The target was an N-acetyltransferase from Portibacter lacus.

Target sequence: MMQEGYLFFSERLGFRLWKETDLKIYTELSSDPEVMRFFPQEFWLDERSAKLSISGFQKHYREYGFTYFAVDKLDTADFIGFIGVKTISYDAFFAPAVDIGWRLHKDFWGNGYATEGAKRTLAWFFENFDLDRIVSMTPEKNIPSENVMIKIGMNKIETFNHPLLVTEDPLSKHVLYEIKK

Starting binder sequence: MEYRAYIFSEVEPPKALDSDSLKELVKMLEEALKDEEDPVAVVIKLKSGKFARVIIEEKEDTPKELKELVKKLLQ

Computed backbone of the complex, before any changes:
Amino acid sequence: MMQEGYLFFSERLGFRLWKETDLKIYTELSSDPEVMRFFPQEFWLDERSAKLSISGFQKHYREYGFTYFAVDKLDTADFIGFIGVKTISYDAFFAPAVDIGWRLHKDFWGNGYATEGAKRTLAWFFENFDLDRIVSMTPEKNIPSENVMIKIGMNKIETFNHPLLVTEDPLSKHVLYEIKK
Amino acid sequence: MEYRAYIFSEVEPPKALDSDSLKELVKMLEEALKDEEDPVAVVIKLKSGKFARVIIEEKEDTPKELKELVKKLLQ
């Protein structure tokens, strides 16, 4: 019953495909300055941009069988944000690669959900797909996300300037983490 | 560069375009979007950090929407 509609789950979280009703909450968290402070503001989402983003996640799933999945708390069925994996195809020294990423509504921070969900997602991915490494990256200043990377067993490889950002952007410098099967 | 544009679509990564001329950037955007059938978000950002965004739902509206984008940006 609580397993219905989920592709997989962790102790407290269910991972599922996106629904139209997710748009409102996804827009809210993706325009929240506390959530998005480590993204340049031109990358923050309004409702129409959030709709495009969700459509992209759905398309990625249809093409590859994995994506940034919508995540619910199992006990309340509350949608809390996304945790998942996506292909990286832009021109970077570590590409092509699959990344792991997360973005949760701030009301659910401080509970270990990103770490729990990311650990489960790594296990799910390596069990179901014939690929042997995943990367993750975040601005150097994003210590909370870097701490999640460490807690899920990833190793720091390098720092780099993100190719989609101008070098002068204070968020340009990123840390790169990697985990191998 | 004085101006950077981003084109966000269903396909990642977003396309980035740079120019020192806003008129040239708009021409580059029109060319990049001429065969785009799906909705896109287009952002132009100044070196100062100021930016504006439009959504282009129909490709026939691209010239009109880019003019509106520039208007918003320069206000």

No experiments stand behind the structures or binding outcomes described here; all are predictions.

In simulations of the complex, the binder mutant R4H/E12K was predicted to bind less favorably than the parent, the best design so far. The parent's R4 hydrogen-bonded to the backbone of target L164, and its E12 formed a salt bridge with target K86. The mutant could not be placed reliably, but histidine's shorter reach and a lysine facing another lysine were both plausible liabilities.

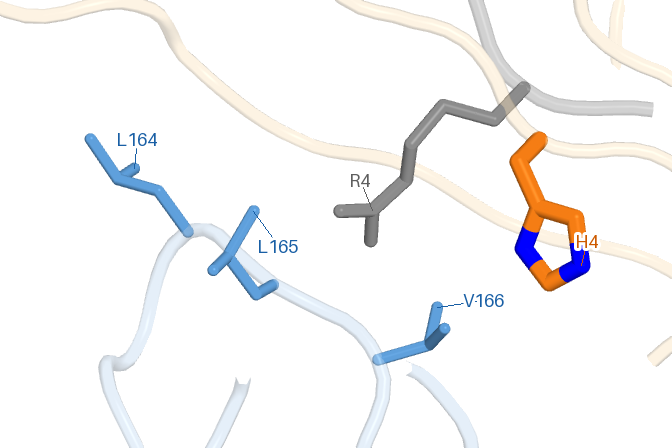
R4H near target L164, L165 and V166, with the old side chain in gray, the new in orange and target residues in blue. Only one of the repeated predictions is pictured each time, with dashes for its possible hydrogen bonds; some don't hold up in repeat predictions, and the text doesn't count them.

Benchmarked against the parent, R4F/F8G/E12K ranked far lower for predicted binding. Its pose was uncertain. Besides repeating the charge reversal, it put a ring incapable of conventional hydrogen bonding at binder position 4 and removed the side chain that had rested on target F43.

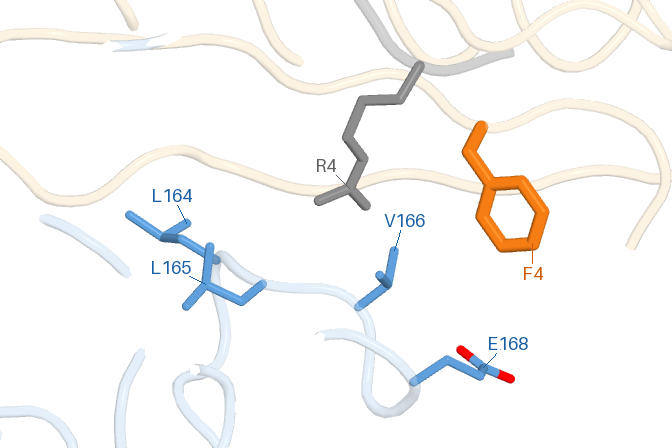
R4F near target L164, L165, V166 and E168.

For Y6L/F51L, predicted affinity was sharply lowered. Binder Y6 had lain against target E42 and F43 while hydrogen-bonding to the L164 backbone, and binder F51 had covered target Q41 and E42. No dependable complex emerged, perhaps because leucine offered neither a broad, flat face nor a hydroxyl.

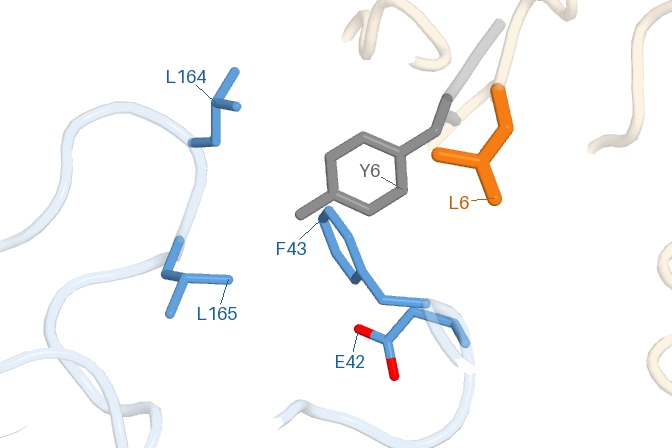
Y6L near target E42, F43, L164 and L165.

As a result of R4E/R53N/I55F, computed affinity decreased greatly. The parent's R53 had hydrogen-bonded to the backbone of target E42 and W44 and paired with D46, while its I55 touched target R48. The new pose was unresolved, but asparagine was probably too short for that network, and glutamate could not donate the hydrogen bond of binder R4.

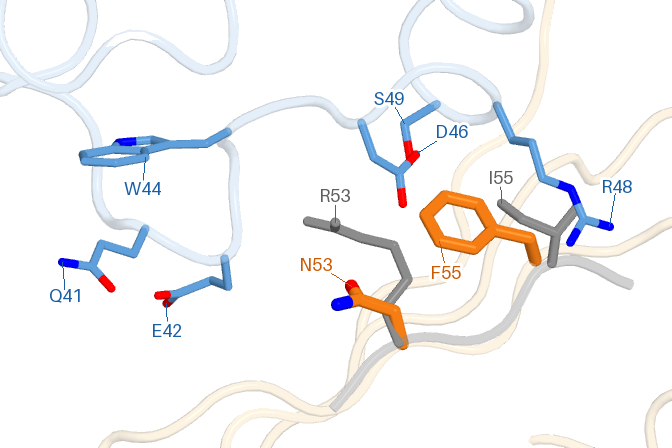
R53N and I55F near target E42, W44, D46 and R48.

After F8L/E10S/R53G, the binder was predicted to hold the target far more loosely than the parent did, with no clear docking position. Binder E10 had hydrogen-bonded to target S55 and lain along G56 and K59. Shortening it, shrinking the ring beside target F43 and removing the arginine could each have contributed.

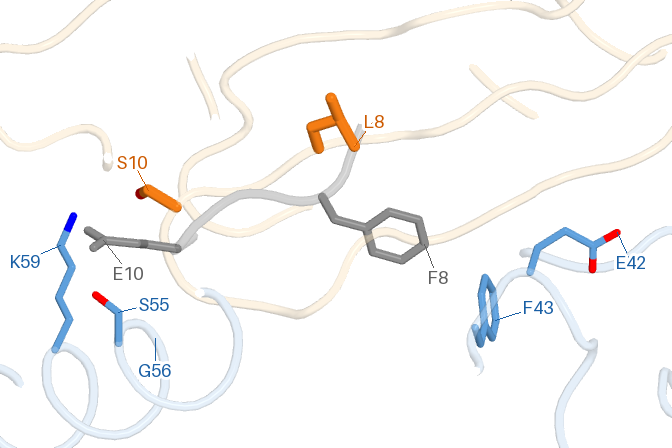
E10S and F8L near target F43, S55, G56 and K59.

In simulations, M1L/R4P/F51Y was predicted to bind much less favorably than the parent and lacked a trustworthy pose. Binder M1 had only grazed target V166. Proline could have disturbed the binder's first strand as well as forfeiting the bond to target L164, and the effect of the added hydroxyl near target Q41 and E42 could not be separated out.

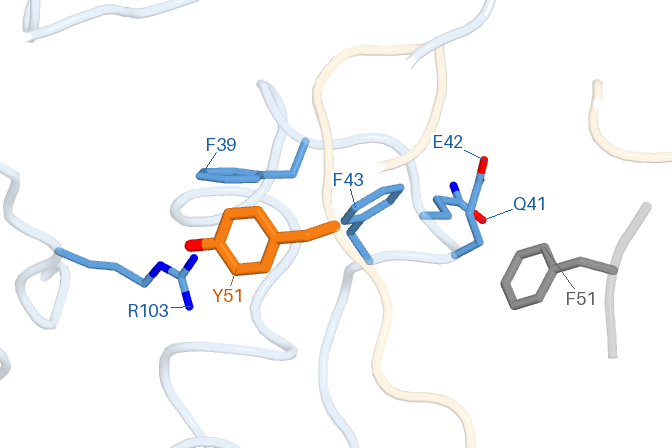
F51Y near target Q41, E42, F43 and R103.

Set against the parent, E12A/R53G/I55M ranked far lower for predicted binding. The complex could not be modelled with confidence. The replacements removed the binder's charged partners for target K86 and D46, a likely cost, and put a more flexible chain beside target R48.

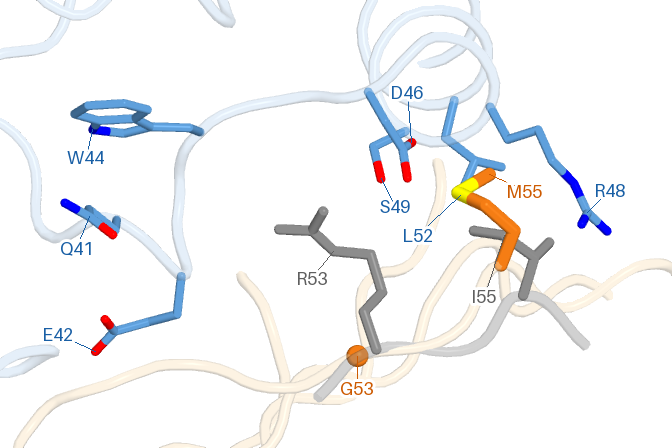
R53G and I55M near target E42, W44, D46 and R48.

With Y6K/E12G, expected affinity was greatly lowered, and the binding geometry was left in doubt. Lysine might have complemented target E42, but it lacked tyrosine's ring for stacking against target F43. Glycine, meanwhile, gave up the salt bridge to target K86.

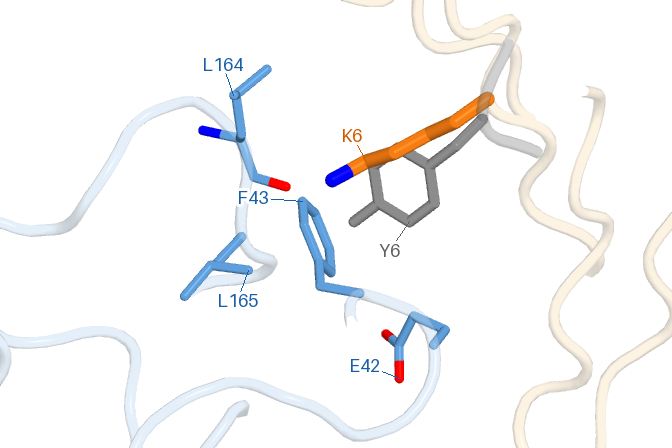
Y6K near target E42, F43, L164 and L165.

As a result of V43I/K45M/F51M, predicted affinity fell steeply. All of these binder positions had bordered target E42: V43 marginally, K45 through packing and a salt bridge, and F51 through packing. No reliable pose was found, but an acidic side chain was presumably ill served by losing its counter-charge among hydrophobic neighbors.

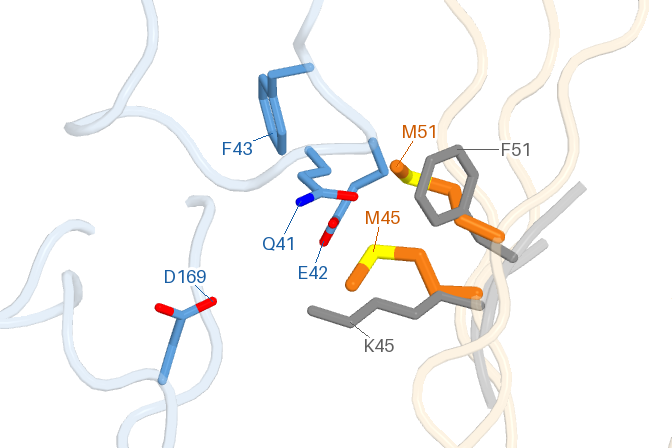
K45M and F51M near target Q41, E42 and F43.

After S9Q/A16S, the binder was predicted to hold the target more tightly than the parent did. Neither position touched the target consistently before or after, so direct contacts did not explain the gain. The binder's intervening loop seemed to settle differently: E10 traded packing on target S55 for L52, V11 reached target K59, and P13 reached target S89. This mutant became the parent.

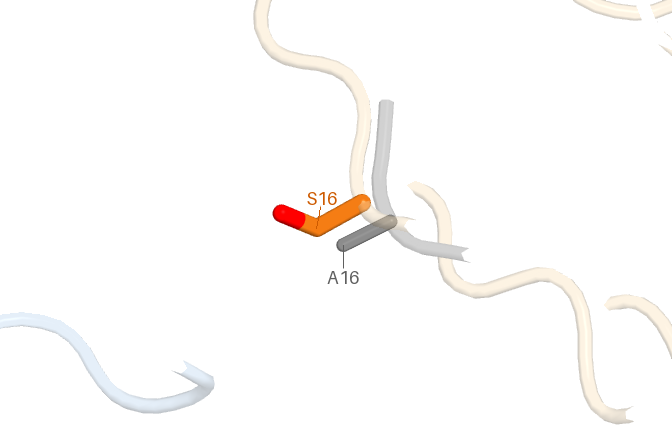
A16S, with no target residue close enough to be drawn.

In simulations, Y6F/F51L/R53K was predicted to bind far less favorably than the new parent and had no well-defined pose. Though conservative, the replacements removed the hydroxyl that probably bonded to target L164, the ring over target Q41 and E42, and the forked arginine tip that engaged the target backbone at E42 and W44.

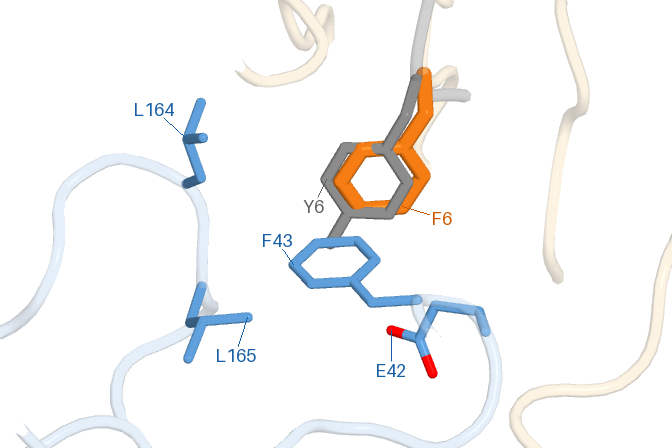
Y6F near target E42, F43, L164 and L165.

Benchmarked against the parent, E10M/V11D ranked much lower for predicted binding. The parent's E10 touched target L52, hydrogen-bonded to S55 and formed a salt bridge with K59, against which binder V11 also rested. With the mutant's placement uncertain, the loss could not be divided between removing one charge and introducing another at a hydrophobic position.

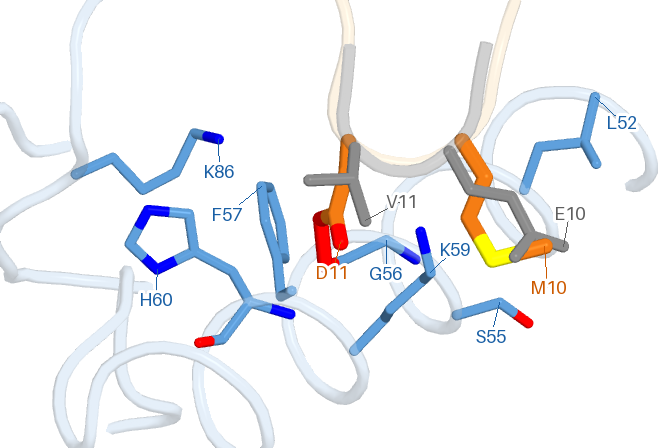
E10M and V11D near target L52, S55, F57 and K59.

For V11F/V43L, computed affinity was markedly lowered, and no convincing complex was obtained. The binder's valines had contacted target K59 and E42, respectively. Both replacements kept hydrophobic character, so extra bulk or the loss of valine's branching near the backbone may have been responsible.

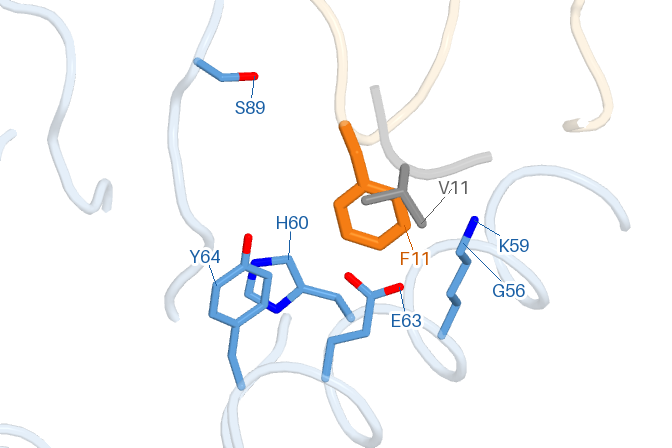
V11F near target G56, K59 and H60.

As a result of Y6W/E10M/P14Y, predicted affinity increased greatly. Binder W6 kept tyrosine's packing on target E42 and F43 and its hydrogen bond to the L164 backbone, as suited a ring bearing an NH donor. Binder M10 exchanged glutamate's contacts for packing on target G56, F57, H60 and K86, plus a hydrogen bond from its backbone to target S53. Binder Y14 lay on target S89, whereas the proline had lain on L164.

Elsewhere in the binder, V11 moved from target K59 to F57 and F82, P13 left target S89 and Y90, and R4 gained target V166. The loop appeared to have reseated on a more hydrophobic surface. No single replacement could be credited, although methionine at position 10 was evidently acceptable in this setting. All three were carried into the new parent.

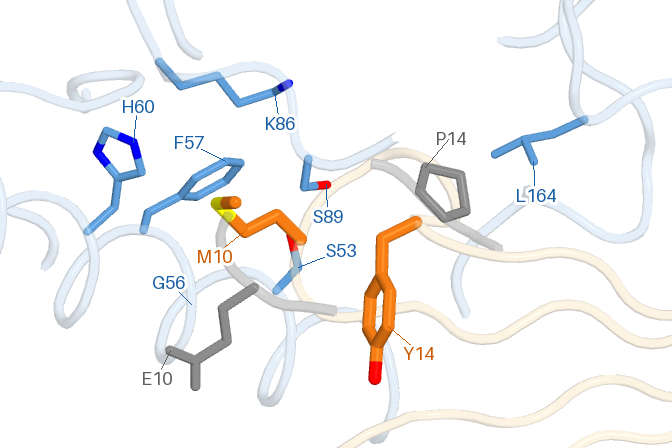
E10M and P14Y near target S53, F57, H60, K86 and S89.

After F51L/R53Y/E57K, the binder was expected to hold the target more loosely than the parent did. Binder L51 retained target E42 but lost Q41. Binder Y53 hydrogen-bonded to target D46 and lay against D46 and S49, but lacked arginine's salt bridge and its bonds to the target's E42 and W44 backbone. Binder K57 lost glutamate's faint contact with target R48, binder K72 came near that same positive charge, and binder I55 left target S49. Several small losses probably added up.

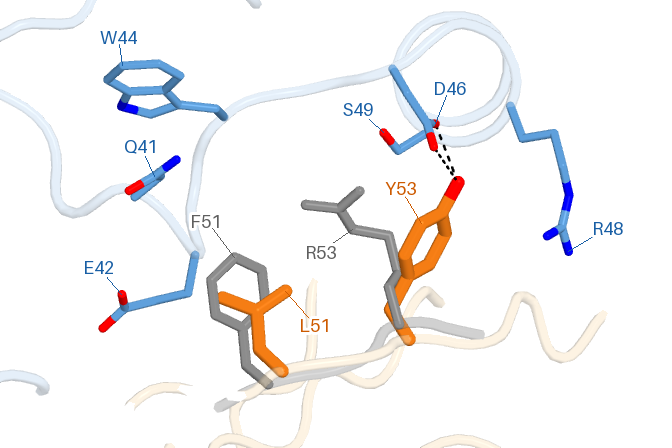
R53Y and F51L near target Q41, E42, W44 and D46.

In simulations, S16I/R53K was predicted to bind less favorably than the parent. Binder I16 touched target L164, as serine had. Binder K53 kept the hydrogen bond to the target's W44 backbone but lost both the bond to E42 and the D46 salt bridge, suggesting that positive charge alone could not substitute for arginine. Binder R4 also lost its bond to target L164, so the lysine was not necessarily the sole cause.

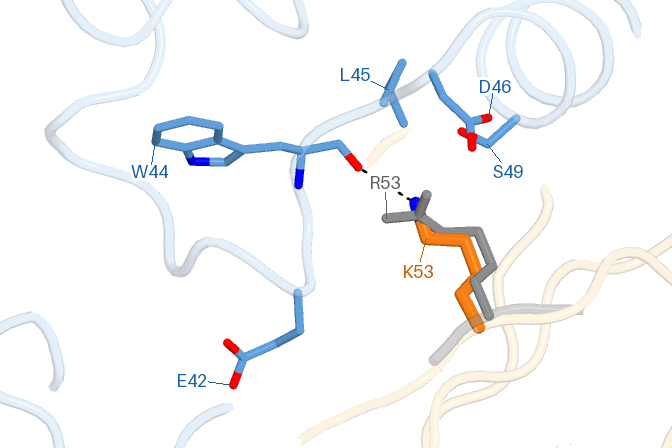
R53K near target E42, W44 and D46.

Compared with the parent, W6L/F8M/R53K ranked far lower for predicted binding, and its pose was unreliable. The drop exceeded that of the previous R53K mutant, which suggested a further cost from removing the binder's rings around target F43 and, with the tryptophan, a hydrogen bond to target L164.

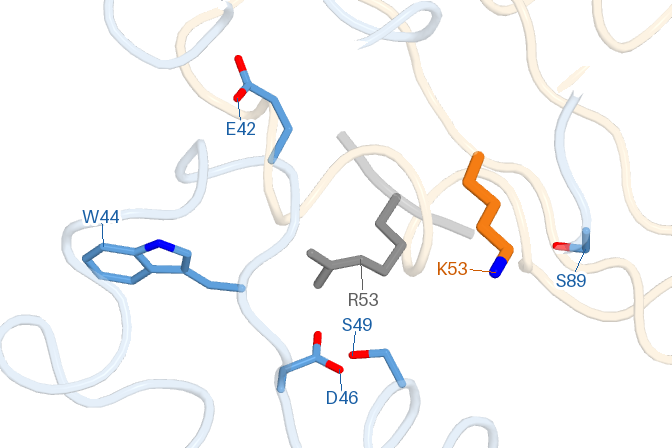
R53K near target E42, W44, D46 and S49.

The best design therefore carried Y6W, S9Q, E10M, P14Y and A16S. Its interface was modelled with confidence, and its predicted binding far surpassed that of the starting binder.

Final binder sequence: MEYRAWIFQMVEPYKSLDSDSLKELVKMLEEALKDEEDPVAVVIKLKSGKFARVIIEEKEDTPKELKELVKKLLQ

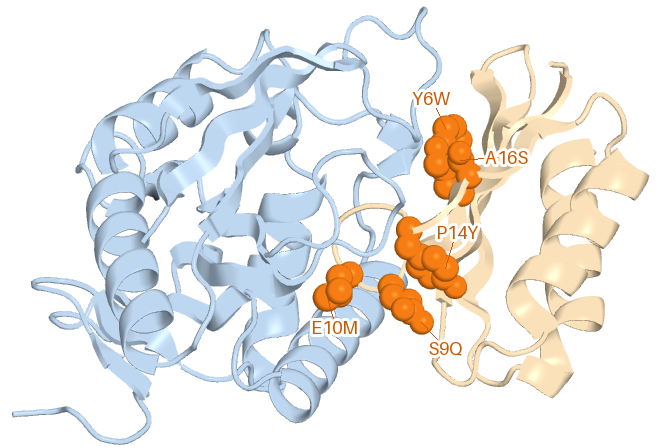
The final complex, with the target in pale blue, the binder in pale orange and side chains that differ from the start as orange spheres.

Taken together, the predictions favored a binder that surrounded target Q41, E42 and F43 with aromatic rings and supplied hydrogen bonds to exposed target backbone. On the binder, this meant a donor-bearing ring at position 6, tryptophan in the best design, with phenylalanines at 8 and 51. It also meant arginine at 4 for target L164, and arginine at 53 to span target E42, W44 and D46. Binder E12 and K45 provided counter-charges for target K86 and E42. In the binder's loop, the favored arrangement placed methionine at 10 and a compact valine at 11 against the surface around target F57, followed by tyrosine at 14 against target S89.

The predictions disfavored mutants that removed those rings, replaced either arginine, broke those salt bridges, or put charge or bulk at binder position 11. Because every replacement was tested alongside others, these preferences were inferences from combinations rather than isolated effects.